The target is the very short patch repair endonuclease of Pseudomonadota, an enzyme that nicks DNA at T:G mismatches. The starting design is a 65-residue minibinder with two main helices, and the modelling does not settle on how it sits against the target. All structures and outcomes here are computed, so every change in binding is a prediction and not a measurement.

Target sequence: MSDPLAGERRSALMRSVRRSDTTPEIVVRRLLHALGVRFRLHRKDLPGTPDIVLPGRRTVIFVHGCFWHRHEGCSKATFPKTRRDFWSEKFVANVARDVAKTAALEGDGWKVRIVWECETRDRYTLALRLADELGIAEPDVRQRFGERPESFRKTAP

Starting design: QEEMSEEERREMMQFFRRIFRIALRFAKGKDKVSKRKIARALRRYLAGFDPEVVEEALREEMAAQ

Computed backbone of the complex, before any changes:
Amino acid sequence: MSDPLAGERRSALMRSVRRSDTTPEIVVRRLLHALGVRFRLHRKDLPGTPDIVLPGRRTVIFVHGCFWHRHEGCSKATFPKTRRDFWSEKFVANVARDVAKTAALEGDGWKVRIVWECETRDRYTLALRLADELGIAEPDVRQRFGERPESFRKTAP
Amino acid sequence: QEEMSEEERREMMQFFRRIFRIALRFAKGKDKVSKRKIARALRRYLAGFDPEVVEEALREEMAAQ
Repeated sequence: MSDPLAGERRSALMRSVRRSDTTPEIVVRRLLHALGVRFRLHRKDLPGTPDIVLPGRRTVIFVHGCFWHRHEGCSKATFPKTRRDFWSEKFVANVARDVAKTAALEGDGWKVRIVWECETRDRYTLALRLADELGIAEPDVRQRFGERPESFRKTAP
Repeated sequence: QEEMSEEERREMMQFFRRIFRIALRFAKGKDKVSKRKIARALRRYLAGFDPEVVEEALREEMAAQ
């Protein structure tokens, strides 16, 4: 009746994406691949050299560190109470650059999406969000990923 | 108890105004992006902040330009 093989395959996939050494950008790329979304990397001909480009959807994705790019409401994006002048200058420059890149890309007709590093920790939730933003129905996501992954299966060989 | 005092609100507005001003400078030499497009991008980037503070900062900085 149940198909444990489907659950094990999906769990193994999510586990490989979850590896602690995987950068947030690599997490996003692997999720897009698992969702069946074609993408290109680091197109220098586009303003801001977006981390990930989805040409068929005219969409770019930036994968942002929460502290440096000021992810509001995030525990990683605290505003330091000491050396506020120093941190203010760094944050202003980073955010201003991000704003200019976004404006240039949107001016060229691209949709701009941001994935924050803290969001890459819950890969299943991120996959659902990406799918929703990209028009992939939730049942298709569940078919591709199954239920919330468990980290119990050793990766063969 | 009071999370956003008037002084803190002013500080955030000045922070947002500086971001907008500097973003205009970053855009000047590359793609010549209009002030309206920069403002739209700023609103999207700062969507997690209080929109009233963001809009007031944009309005004040646009008037100063």

Each step mutates the binder and compares the result with the reference, the best design so far, beginning with the starting design.

Step 1. What does A23I/R44Y do? It enlarges Ala23 in the binder's first helix and makes Arg44, in the second, aromatic. Neither has known contacts.

Prediction: The variant underperforms in silico. Its placement is also uncertain, so contacts cannot explain why.

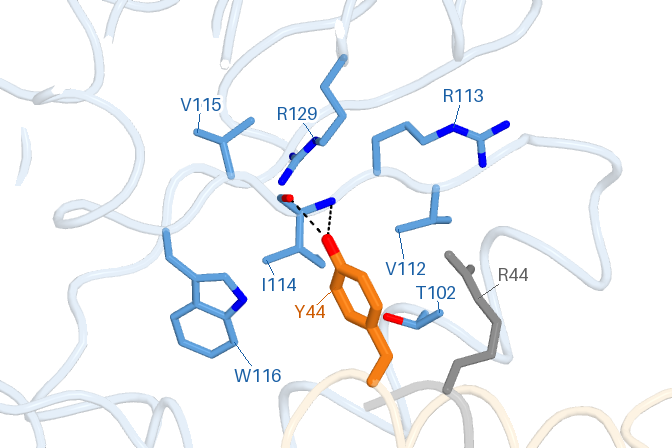
R44Y near the target's Val112, Arg113 and Ile114, with the old side chain gray, the new one orange and target residues blue, as in all close-ups. Only one of the repeated predictions is pictured each time, with dashes for its possible hydrogen bonds; only those that persist from model to model count as bonds in the text.

Step 2. How does I19W/G48K fare? It puts a bulky ring at the binder's Ile19, in the first helix, and a positive charge at loop residue Gly48, neither yet placed on the target.

Prediction: Binding is predicted to be worse, and no reliable pose emerges to suggest a cause.

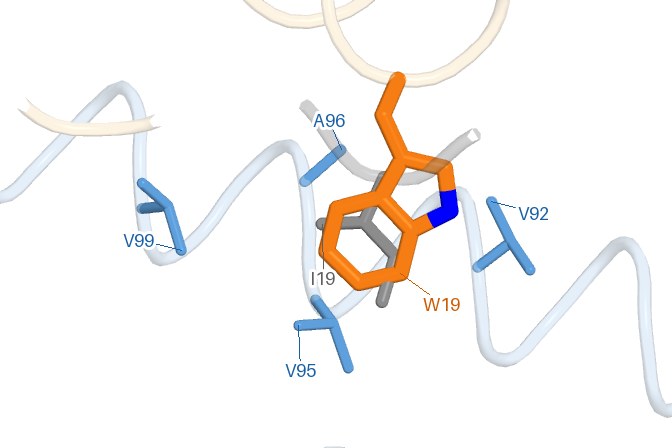
I19W with the target's Val92, Val95, Ala96 and Val99.

Step 3. What follows from F15W/R44H? The binder's Phe15, in the first helix, gains a larger ring, and Arg44 becomes a shorter, mostly neutral histidine. Their original partners are unknown.

Prediction: The variant performs about the same in silico and still lacks a settled position. The reference stays.

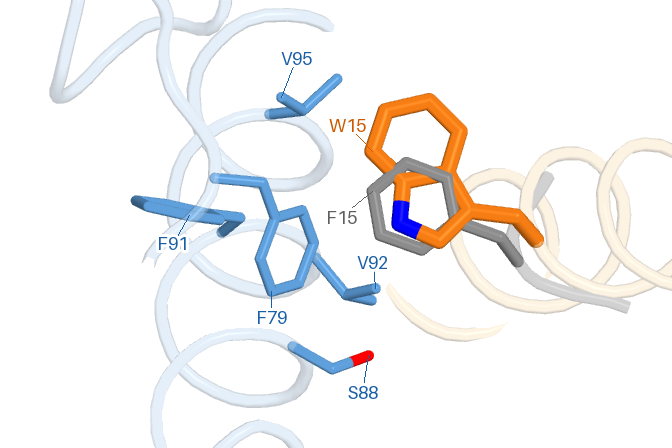
F15W with the target's Phe79, Phe91, Val92 and Val95.

Step 4. What about L24A/R44V? Both shorten a binder side chain, one in each helix, where no contacts are established.

Prediction: This pair is predicted to bind worse. With docking still unresolved, neither mutation can be singled out.

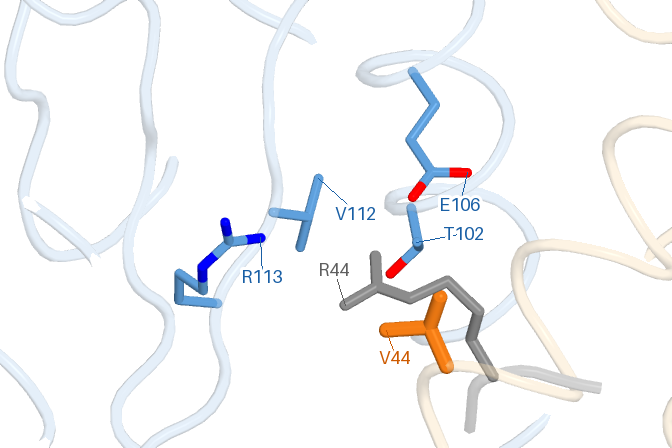
R44V with the target's Thr102, Glu106, Val112 and Arg113.

Step 5. What does A23H do alone? It puts a polar ring in place of the binder's small Ala23, whose partners are undefined.

Prediction: Histidine underperforms in silico. Like isoleucine, it adds bulk here, though crowding is only a guess without a dependable pose.

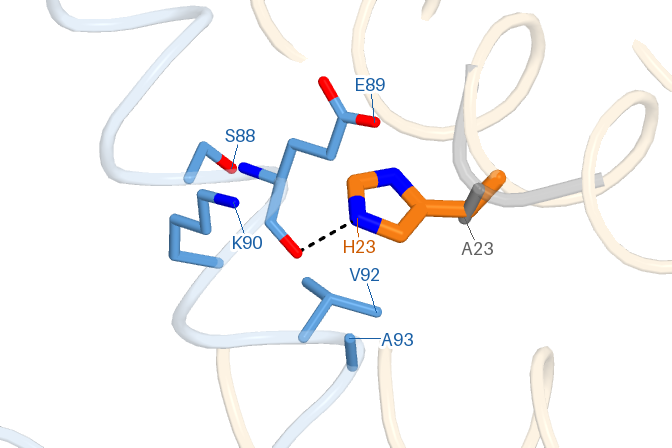
A23H near the target's Glu89, Val92 and Ala93, with the old binder laid onto the new pose.

Step 6. How does I19M compare? The binder's branched Ile19, with no assigned contacts, becomes a longer, flexible methionine.

Prediction: The design is expected to bind worse. Its position remains in doubt and offers no explanation.

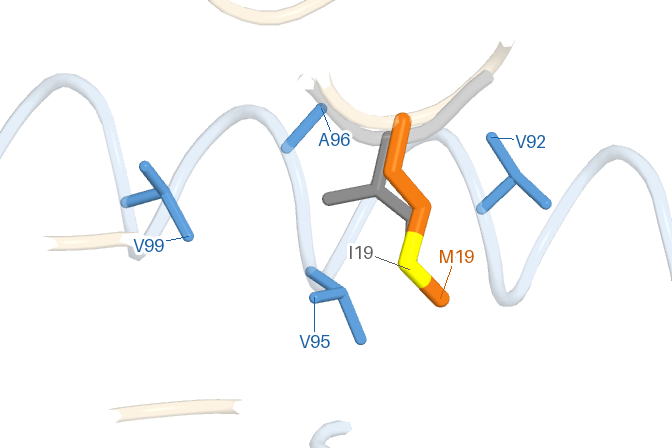
I19M with the target's Val92, Val95, Ala96 and Val99.

Step 7. What happens with M12R? The binder's Met12, in the first helix and without known partners, takes on a positive charge.

Prediction: The variant outperforms the reference by a wide margin in silico, and a confident pose appears. The binder's Arg12 forms a salt bridge with Glu72 in a target loop. This charge pair, which methionine cannot make, plausibly fixes the binder's orientation. M12R is carried forward in the new reference.

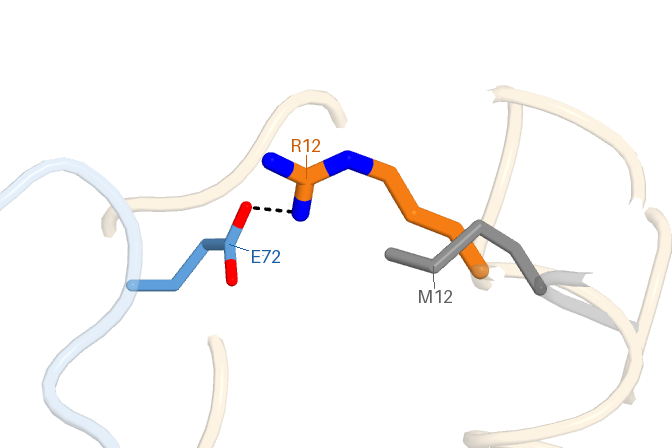
M12R with the target's Glu72.

Step 8. What comes of I19V/A27L? In the binder's first helix, Ile19 rests on the target's Val92, Val95 and Ala96, while Ala27 only grazes its Ala100.

Prediction: The pair is predicted to bind better, and both mutations join the reference. Val19 keeps the same partners, and Leu27 brushes the target's Ala100, Ala103 and Ala104. The binder's Phe15 and Ile38 now reach the target's Val95 and Val99 respectively, and its Arg18 hydrogen-bonds to the target's Ser88, although its Val33 leaves Ala104. A smaller residue 19 may let the helices nestle closer, but the credit cannot be divided.

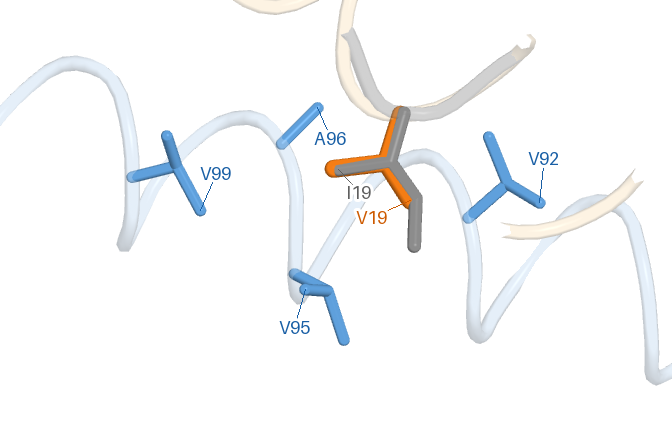
I19V with the target's Val92, Val95, Ala96 and Val99.

Step 9. Where does I38M/Y45N lead? In the binder's second helix, Ile38 leans on the target's Val99. Tyr45 lies against the target's Val95, Asp98, Val99, Ile114 and Trp116, and hydrogen-bonds to Asp98 and the His69 backbone.

Prediction: Predicted binding is far worse. Met38 hardly reaches the target's Val99. Asn45 touches the target's Asp98 and hydrogen-bonds to its backbone and to Thr102, but abandons the hydrophobic partners. The binder's Leu27 settles onto the target's Ala100, yet the lost nonpolar packing probably matters more.

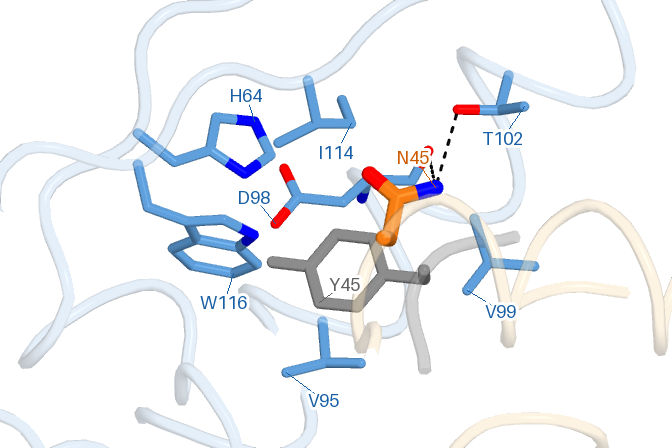
Y45N with the target's Asp98, Val99, Thr102 and Ile114.

Step 10. What is the effect of A23S? It adds a hydroxyl to the binder's Ala23, which sits against the target's Ala96 and Val99.

Prediction: Computed binding is essentially unchanged, and alanine stays. Ser23 keeps both partners and hydrogen-bonds to the target's Ala96 backbone, while the binder's Arg44 stops packing against the target's Val112. Serine seems small enough to fit.

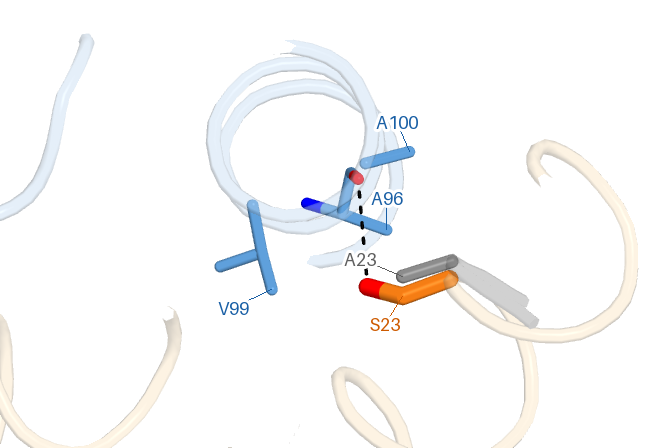
A23S with the target's Ala96, Val99 and Ala100.

Step 11. How does A23Y/F49E fare? The binder's Ala23 meets the target's Ala96 and Val99, and its loop residue Phe49 lies against the target's Glu72.

Prediction: The variant badly underperforms in silico and loses its defined pose. Tyrosine may be too large, consistent with the other bulky residues tried at 23, and Glu49 could repel the target's Glu72. Either might be responsible.

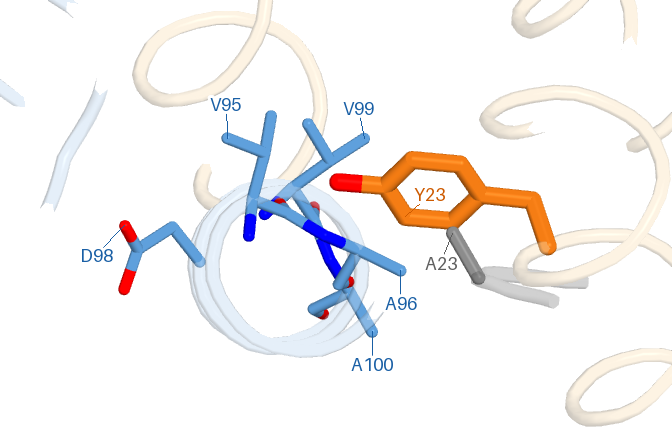
A23Y near the target's Ala96 and Val99, with the variant laid onto the earlier design's pose.

Step 12. What does F15V/F26Y do? In the binder's first helix, Phe15 covers the target's Phe91, Val92 and Val95, and Phe26 covers its Ala96, Arg97 and Ala100.

Prediction: The design is predicted to bind much worse and can no longer be placed reliably. Valine offers less hydrophobic surface than a ring, and tyrosine's hydroxyl may lack a partner, but the two effects are not separated.

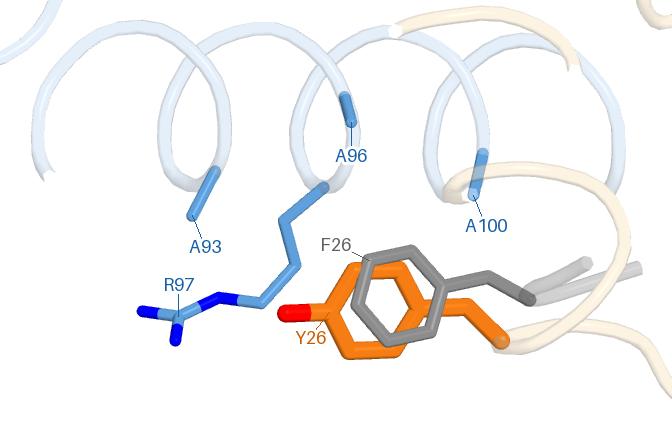
F26Y with the target's Ala93, Ala96, Arg97 and Ala100.

Step 13. What follows from V19L/R44L? The binder's Val19 contacts the target's Val92, Val95 and Ala96. Its Arg44 forms a salt bridge with the target's Glu106, touches Val112 and hydrogen-bonds to that residue's backbone, while lying near the like-charged Arg113.

Prediction: Modelled binding is far worse, and the pose becomes uncertain. Leucine cannot make arginine's polar contacts at 44, and at 19 it may crowd the interface.

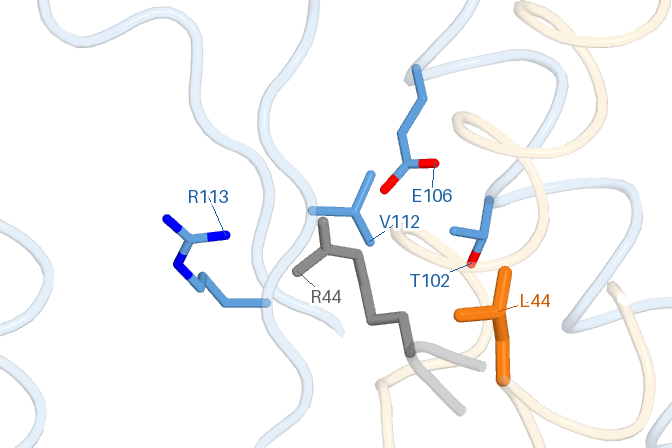
R44L near the target's Glu106, Val112 and Arg113, with the variant laid onto the earlier design's pose.

Step 14. What about F16N/Y45A? The binder's Phe16, in the first helix, rests on the target's Glu72, and its Tyr45 spans the patch around the target's Val99 and Ile114.

Prediction: The pair underperforms heavily in silico. Neither new residue holds a steady contact. The binder's Leu27 gains packing on the target's Ala100, but its Ala23, Ile38 and Arg44 each lose some. Removing two large rings probably leaves too little surface against the target.

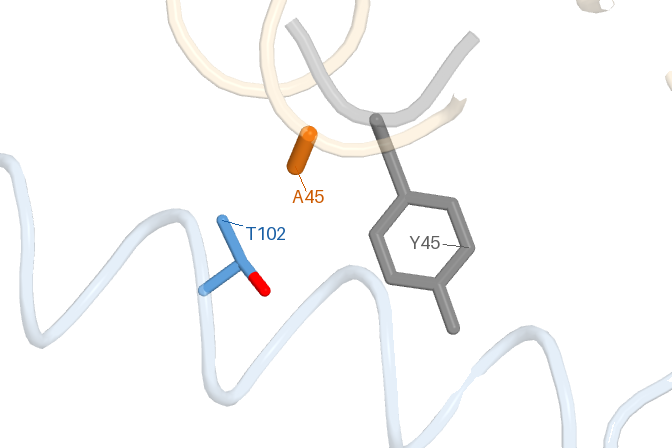
Y45A near the target's Thr102, with the old binder laid onto the new pose.

Step 15. What happens with F26Y/L42E? The binder's Phe26 lies over the target's Ala96, Arg97 and Ala100, and Leu42, in the binder's second helix, meets the target's Val99.

Prediction: Much worse binding is predicted, with no trustworthy pose. Burying a charge against valine is likely to be costly. F26Y has now appeared in two poorly performing pairs, but its own effect remains unknown.

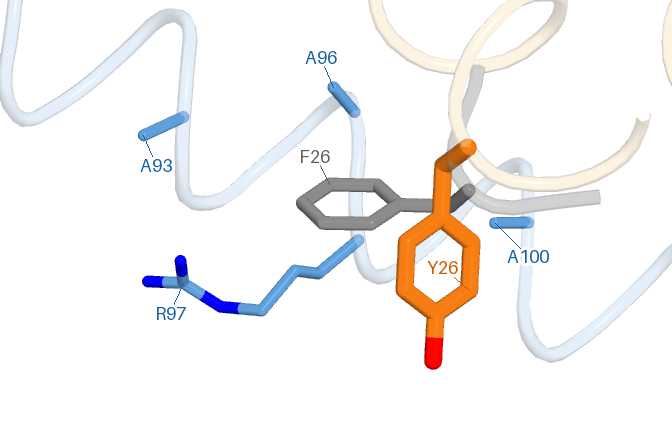
F26Y with the target's Ala93, Ala96, Arg97 and Ala100.

Step 16. How does R40D/L46K compare? In the binder's second helix, Arg40 just skims the target's Glu106, and Leu46 its Glu72.

Prediction: The variant is about level in silico, so the reference stays. Asp40 has no lasting contact. Lys46 touches the target's Val95 and hydrogen-bonds to the backbone of its His69 and Arg70. The binder's Ile38 and Arg44 lose packing, so gains and losses may cancel.

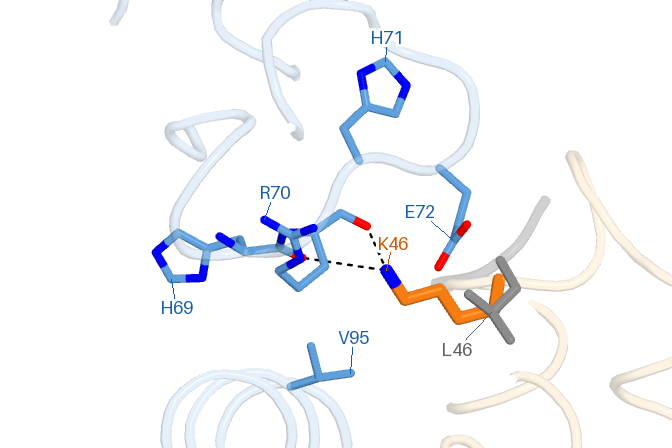
L46K with the target's His69, Arg70, Glu72 and Val95.

Step 17. What does G48R do? It puts a long, charged side chain at the binder's loop residue Gly48, which has no steady target contact.

Prediction: Arginine is predicted to bind worse. It forms a salt bridge with the target's Glu119 but also approaches the target's Arg129, and the binder's Arg44 loses its packing on the target's Val112. Repulsion or lost glycine flexibility may outweigh the bridge, and both could also apply to the earlier lysine.

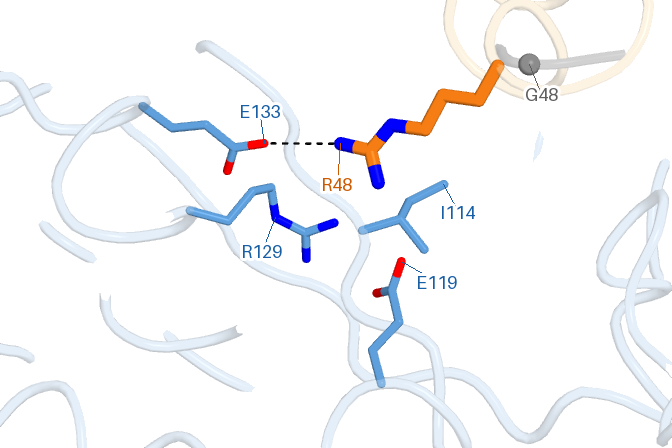
G48R with the target's Ile114, Glu119, Arg129 and Glu133.

Step 18. Where does R44F/Y45T lead? The binder's Arg44 engages the target's Glu106 and Val112, and its Tyr45 packs and hydrogen-bonds around the target's Asp98, Val99 and Ile114.

Prediction: The variant underperforms sharply in silico and has no settled placement. Phenylalanine cannot form the salt bridge, and threonine is probably too short to cover the hydrophobic patch.

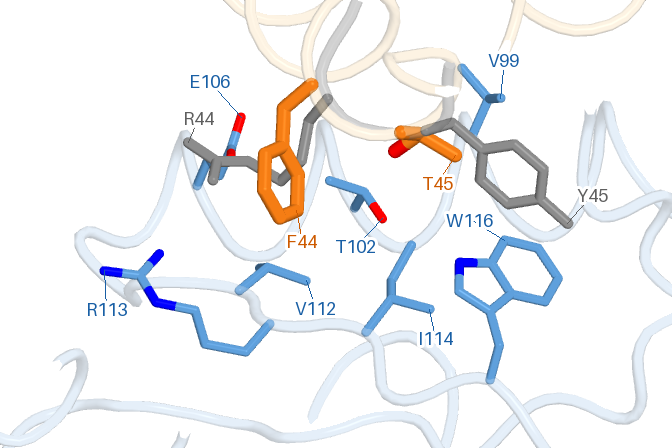
R44F/Y45T near the target's Val99, Glu106, Val112 and Ile114, with the variant laid onto the earlier design's pose.

Step 19. What comes of L27A/Y45L? The binder's Leu27 lightly touches the target's Ala100, Ala103 and Ala104. Its Tyr45 contacts the target's Val95, Asp98, Val99, Ile114 and Trp116, with hydrogen bonds to Asp98 and the His69 backbone.

Prediction: The pair outperforms the reference in silico and replaces it. Ala27 makes no steady contact, while Leu45 nestles against the target's Asp98, Val99, Thr102 and Ile114. The binder's Val33 regains the target's Ala104, and its Ile38 leaves Val99. Tyrosine's hydrogen bonds appear dispensable, perhaps because leucine supplies nonpolar bulk that asparagine, alanine and threonine lack. Neither mutation is tested alone.

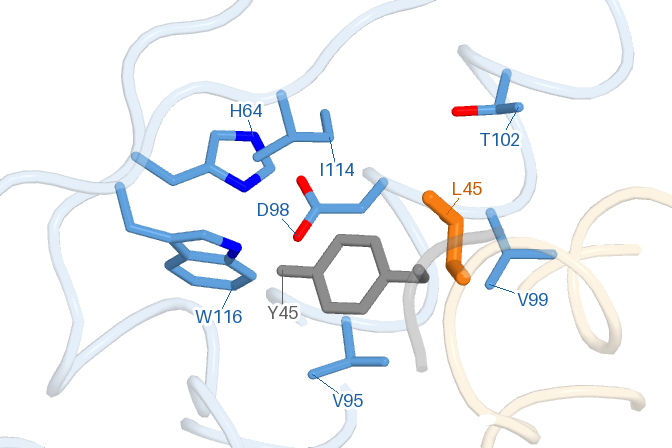
Y45L with the target's Asp98, Val99, Thr102 and Ile114.

This is the best design overall. It carries M12R/I19V/Y45L, with position 27 back to alanine, has a confident modelled interface and is predicted to bind far better than the start.

Final design: QEEMSEEERRERMQFFRRVFRIALRFAKGKDKVSKRKIARALRRLLAGFDPEVVEEALREEMAAQ

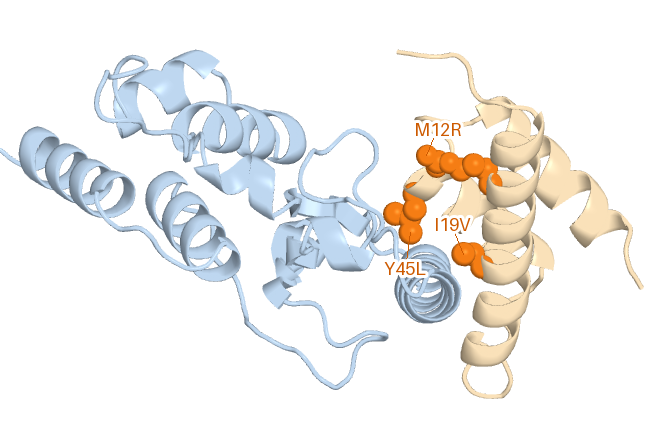
The whole final complex, with the target pale blue, the binder pale orange and side chains that differ from the start as orange spheres.

The predictions favor a binder that covers the target's helical face from Ser88 to Glu106 with nonpolar side chains and adds charge pairs at the edges. The clearest preference is for arginine at binder position 12, opposite the target's Glu72. The binder's Arg44 pairs with the target's Glu106, and its Arg18 hydrogen-bonds to Ser88.

Between them, the favored binder has phenylalanines at 15 and 26, compact valine at 19 and a small alanine or serine at 23, along the target's Phe91 to Val99. Its leucines at 42 and 45 meet the target's Val99, with Leu45 reaching Ile114, and its Leu46 touches Val95.

The predictions discourage bulk at binder positions 19 and 23, small or strongly polar residues at 45, nonpolar replacements for Arg44 and a positive charge at 48. Acidic residues facing the target's Val99 or Glu72 also look unfavorable. Many of these preferences come from paired mutations, so they are less certain than the predicted gain from Arg12.